# Side-chain changes in a minibinder designed against a Clostridiaceae phosphoesterase

The target was a phosphoesterase from Clostridiaceae, or possibly one domain of it. The binding site comprised a helix, several strands and their neighbouring loops.

Target sequence: MKILVMSDTHGMIDLDKEILEKIDQMDLLIHLGDHYKDALYLGKLKNIKVRAVKGNCDRENVEEEIILELGKHKIFLTHGHQYGVKLNLTRLYYKALELGCNVALFGHTHMPVNMKYDDILIMNPGSLSKPRGGAKASYGIIEIEEENIKSEIIEI

Starting sequence of the 66-residue binder: NKEEKIRRITKYFEIELQLTYPLFLYNYKYWKKHGNEERIKENFEEFIEIIILQIKSFIRKLRKVL

The binder's first helix lay across the site, from target T90, Y93 and Y94, over the strand bearing V113 to Y117, to the G133–K136 loop and E155. Below, residues numbered 66 or lower are the binder's, and higher numbers are the target's. All structures and binding outcomes were computed predictions, not measurements. Each trial altered the working design, the best obtained up to that point.

## Trial 1. Q18E/N27Y

In the first helix, Q18 lay against target Y117 and hydrogen-bonded to it, while N27 only grazed M111. The Q18E/N27Y variant was predicted to perform better than the starting binder and became the working design.

E18 preserved the glutamine's contacts, whereas Y27 rested on M111 and hydrogen-bonded to the P112 backbone. An aromatic ring covering the methionine offered a plausible explanation, although the changes were not tested separately.

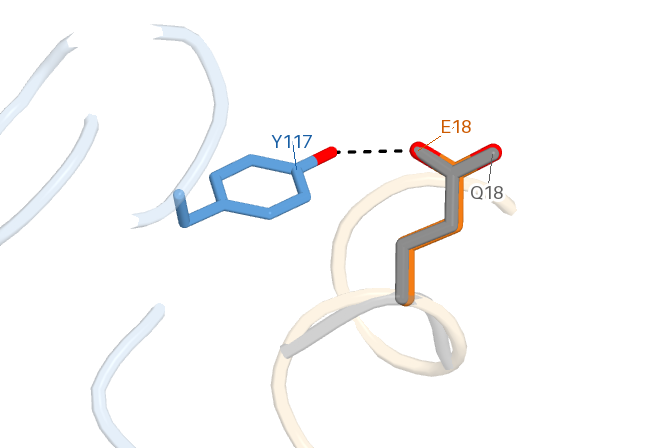
Q18E beside target Y117, with the old side chain in gray, the new in orange and the target in blue. Here and below, any dashes link polar atoms that lie close in one sampled model; the description keeps to bonds found in a majority of the models.

## Trial 2. K11E/I15V

K11 skimmed target Y94, and I15 sat among Y93, Y94 and Y117. With K11E/I15V, predicted binding improved, and both changes were carried forward.

The new residues had the same partners as the old, so the contacts did not explain the gain. Either the charge reversal or the smaller side chain among the tyrosines may have contributed.

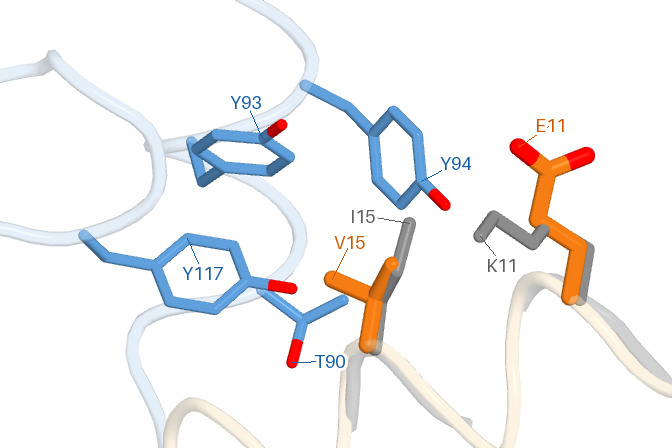
K11E/I15V with target T90, Y93, Y94 and Y117.

## Trial 3. Y12F/Y30F

Y12 rested on target T90 and Y94. Y30 lay against P112, A135 and E155, hydrogen-bonding to E155 and the K136 backbone. Removing both hydroxyls through Y12F/Y30F severely impaired predicted binding, and the variant was discarded.

F12 kept its partners, but F30 retained only P112 and A135. The lost hydrogen bonds were the likeliest cause, since phenylalanine cannot replace them, though a contribution from Y12F could not be excluded.

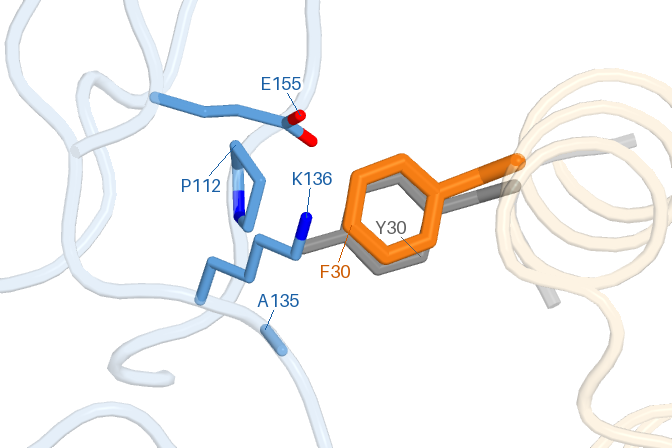
Y30F with target P112, A135, K136 and E155.

## Trial 4. P22L

P22, within the first helix, made only glancing contact with target M115. Compared with the working design, P22L was predicted to bind more strongly, and it was adopted.

L22 settled against M115 and Y117. Proline lacks the backbone amide hydrogen that a helix normally uses, so its replacement may have steadied the helix as well as extending a side chain toward the target's strand.

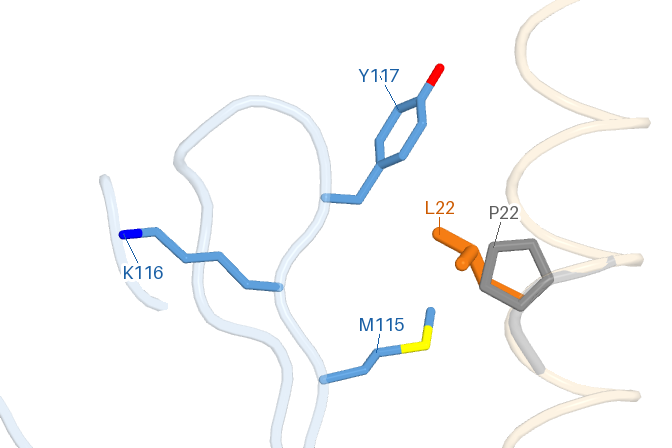
P22L with target M115, K116 and Y117.

## Trial 5. E18K/R39K

E18 touched and hydrogen-bonded to target Y117, while R39, in the second helix, donated a hydrogen bond to the G133 backbone. E18K/R39K yielded a binder expected to grip about as firmly as the working design, and it was not kept.

K18 still touched Y117 without the hydrogen bond, K39 preserved the bond to G133, and binder W31 lost contact with M111. Lysine apparently served as an alternative donor at 39, and the charge at 18 seemed to matter little.

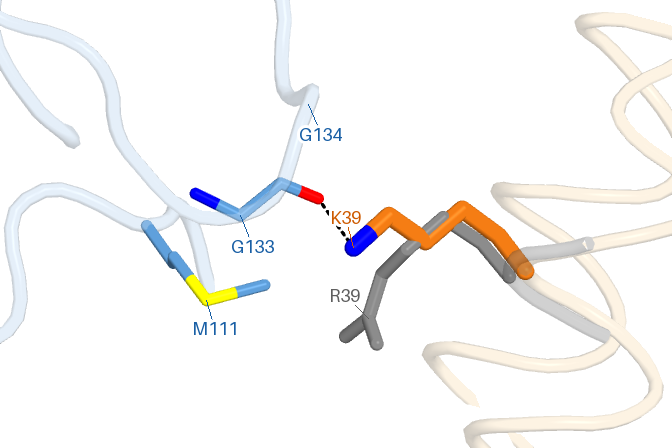
R39K with target M111, G133 and G134.

## Trial 6. Y26F

Y26 covered target P112, V113 and N114. The Y26F variant was predicted to perform on par with the working design, which stayed in place.

F26 covered the same residues. The tyrosine hydroxyl had made no hydrogen bond to the target, which probably explained why it was dispensable.

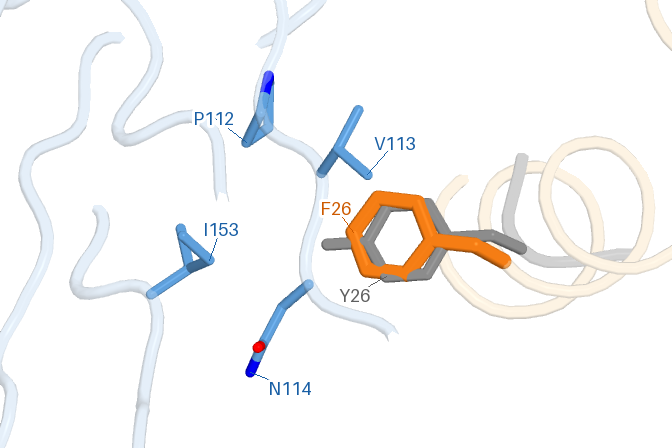
Y26F with target P112, V113, N114 and I153.

## Trial 7. E18A

E18A shortened the glutamate that lay against target Y117 and hydrogen-bonded to it. Predicted binding was essentially unchanged, and E18 was retained.

Alanine still touched Y117, so the hydrogen bond appeared unnecessary. This pointed indirectly to N27Y as the more useful change in trial 1.

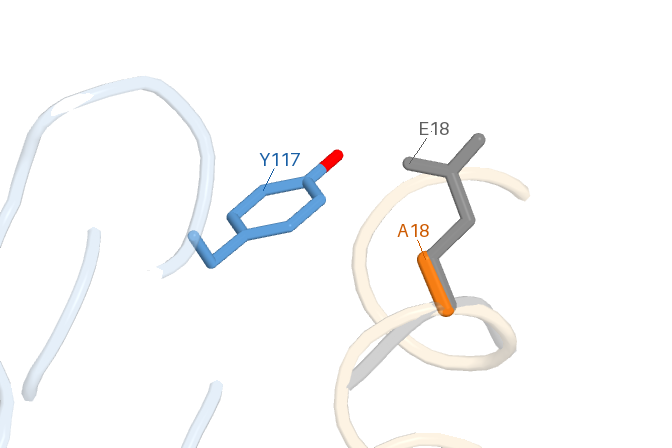
E18A beside target Y117.

## Trial 8. V15T/W31Y

V15 contacted target Y93, Y94 and Y117, while W31 spread over M111 and G133–A135. V15T/W31Y had no net effect on modelled binding and was set aside.

T15, similar in shape to valine, kept its neighbours and added a hydrogen bond to Y94. Y31 exchanged the tryptophan's broad contact for a hydrogen bond to the G133 backbone. The polar gains may have offset the lost packing.

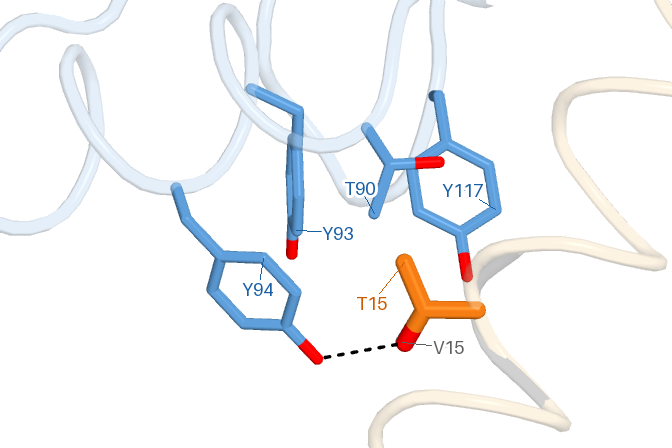
V15T with target T90, Y93, Y94 and Y117.

## Trial 9. L22Q/Y26I

L22 leaned on target M115 and Y117, and Y26 on P112–N114. L22Q/Y26I was predicted to be roughly equivalent to the working design and was not adopted.

Both new residues contacted M115, while the E18–Y117 and Y27–P112 hydrogen bonds disappeared. Binder Y30 gained contact with M111, and binder E46 formed a salt bridge with target R132, although R39 lay near that like charge. Gains and losses may have balanced. The tolerance of glutamine was consistent with proline removal having helped in trial 4.

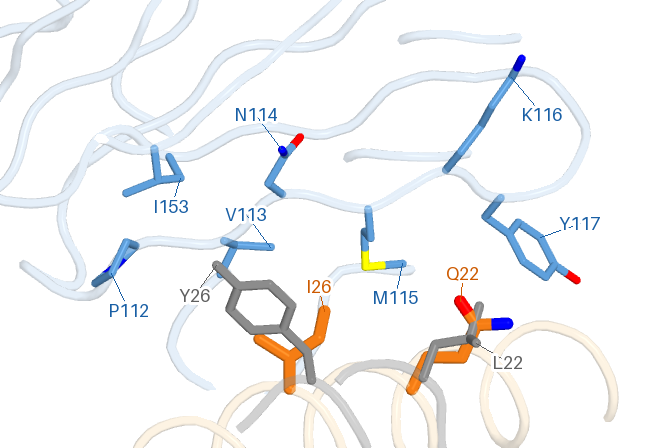
L22Q/Y26I with target P112 through Y117 and I153.

## Trial 10. I50W/Q54S

In the second helix, I50 brushed target L87 and Q54 brushed N88. I50W/Q54S gave a binder modelled to hold the target about as firmly, so the working design stood.

W50 packed against L87, whereas S54 made no lasting contact. Either the effects cancelled or this edge of the site contributed little.

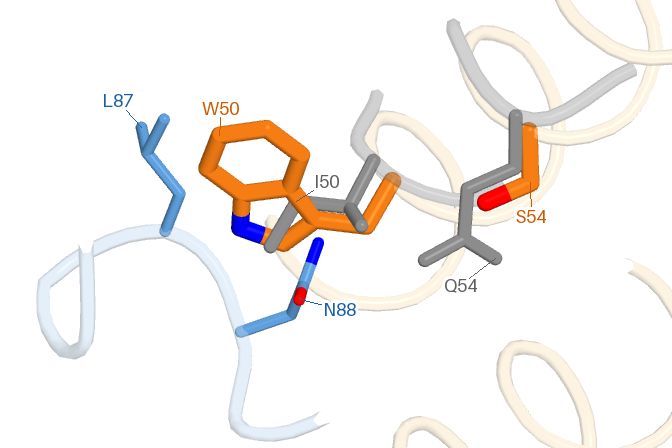
I50W/Q54S with target L87 and N88.

## Trial 11. I50V

I50V trimmed the isoleucine that lightly touched target L87. The variant was expected to perform much like the working design and was not taken further.

V50 had no persistent contact with the target, suggesting that the original contact was worth little.

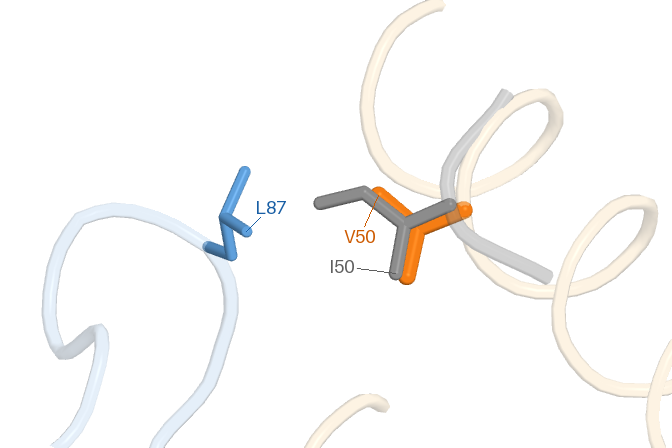
I50V beside target L87.

## Trial 12. K33A/Q54H

K33 had only marginal contact with target E155, as did Q54 with N88. Predicted binding stayed about level with K33A/Q54H, and neither change was kept.

A33 fell out of contact, while H54 rested on N88. The lysine had formed a salt bridge with E155 in the starting design, but this had already faded, which may explain why alanine was tolerated.

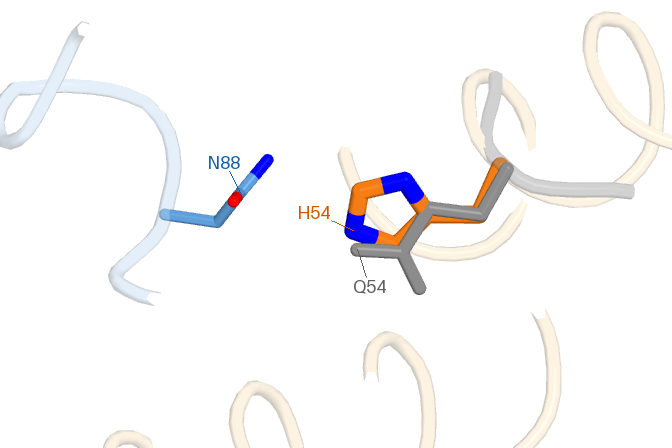
Q54H beside target N88.

## Trial 13. I50L

I50L altered the branching of the side chain that grazed target L87. No net effect on binding was predicted, and isoleucine remained.

Leucine reached L87 just as faintly. Together with the tryptophan and valine variants, this suggested that position 50 was peripheral.

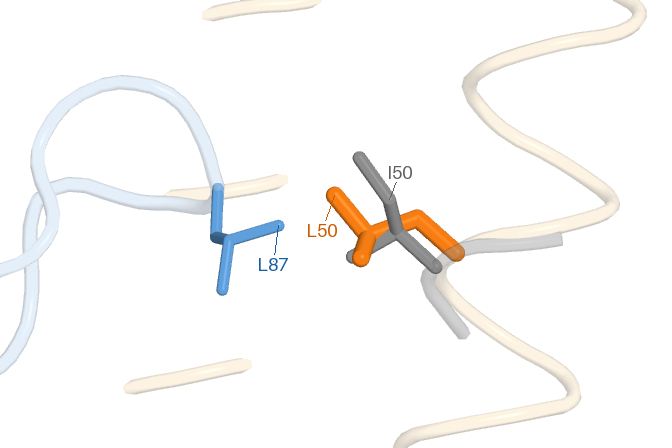
I50L beside target L87.

## Trial 14. E11D/Y26L

E11 sat at the fringe of target Y94, and Y26 lay over P112–N114. Computed binding for E11D/Y26L was comparable to that of the working design, which was retained.

D11 remained marginal, while L26 contacted V113 and M115. As with isoleucine at 26, the Y27–P112 hydrogen bond was lost and Y30 gained contact with M111. Position 26 thus seemed to accept aliphatic as well as aromatic side chains.

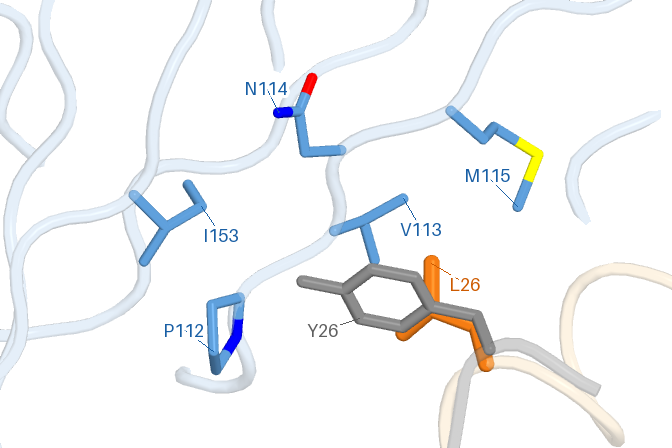
Y26L with target P112, V113, N114, M115 and I153.

## Trial 15. L19Y/L23K

L19 nestled against target T90, Y93 and Y117, and L23 against L89 and V113. L19Y/L23K yielded a binder predicted to grip far less firmly, and it was rejected.

Y19 reached L89, Y93, M115, Y117 and I122, but K23 only skirted K86, L87 and M115. Binder V15 lost contact with Y117, and E18 lost its hydrogen bond to it. Placing a charge at a hydrophobic patch was probably costly, and the bulkier tyrosine may have displaced its neighbours; the two effects could not be separated.

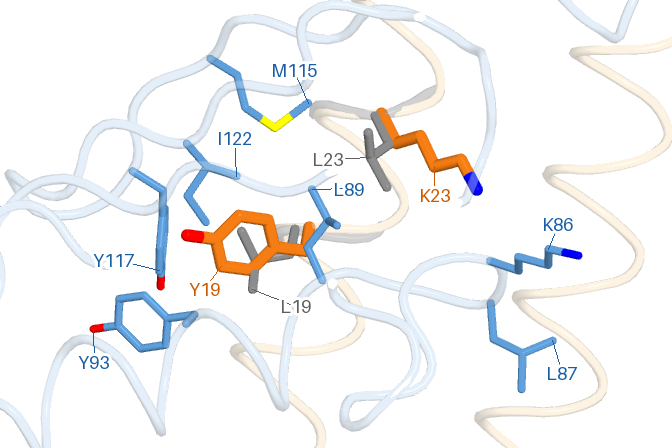
L19Y/L23K with target K86, L87, L89, Y93, M115, Y117 and I122.

## Trial 16. E16L/W31H

E16 touched target T90, and W31 covered M111 and G133–A135. The E16L/W31H variant was predicted to match the working design approximately and was not adopted.

L16 contacted N88 instead, and binder L22 lost contact with M115. H31 touched G134 and, like tyrosine earlier, hydrogen-bonded to the G133 backbone. The exposed backbone of this glycine loop appeared to suit a smaller polar ring too.

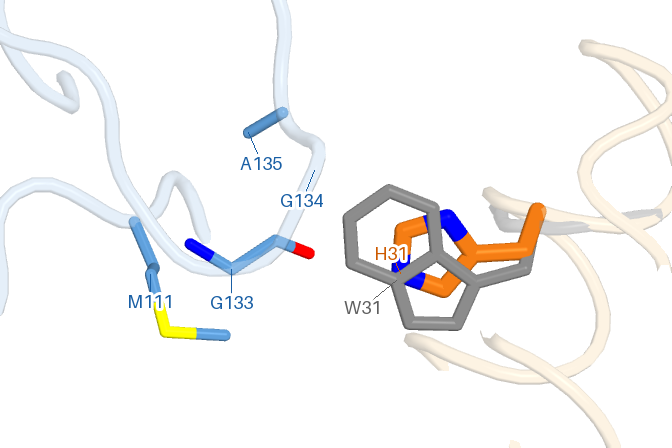
W31H with target M111, G133, G134 and A135.

## The resulting design and the target's preferences

The best design, reached in trial 4, carried K11E/I15V/Q18E/P22L/N27Y. Its interface was modelled with confidence, and it was predicted to bind far better than the starting binder.

Final sequence: NKEEKIRRITEYFEVELELTYLLFLYYYKYWKKHGNEERIKENFEEFIEIIILQIKSFIRKLRKVL

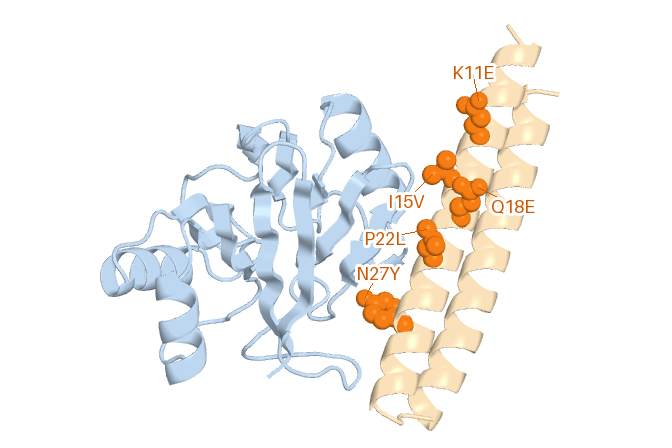
The final complex, with the target in pale blue, the binder in pale orange and side chains differing from the start as orange spheres.

The predictions favored an interface carried by the binder's first helix. Leucines at 19 and 23 suited the hydrophobic surface around target L89, Y93, V113 and Y117, and tyrosine at 30 supplied hydrogen bonds to K136 and E155. The favored design also had tyrosine at 27 over M111, a helix-compatible residue at 22 beside M115, and valine or threonine at 15 among the target's tyrosines.

Position 26 accepted varied hydrophobic residues, position 31 several aromatic rings, and position 39 either arginine or lysine. Positions 18, 33, 50 and 54 appeared permissive. The predictions argued against proline at 22, against removing the hydroxyls of Y12 and Y30 together, and against combining a bulky ring at 19 with a charge at 23.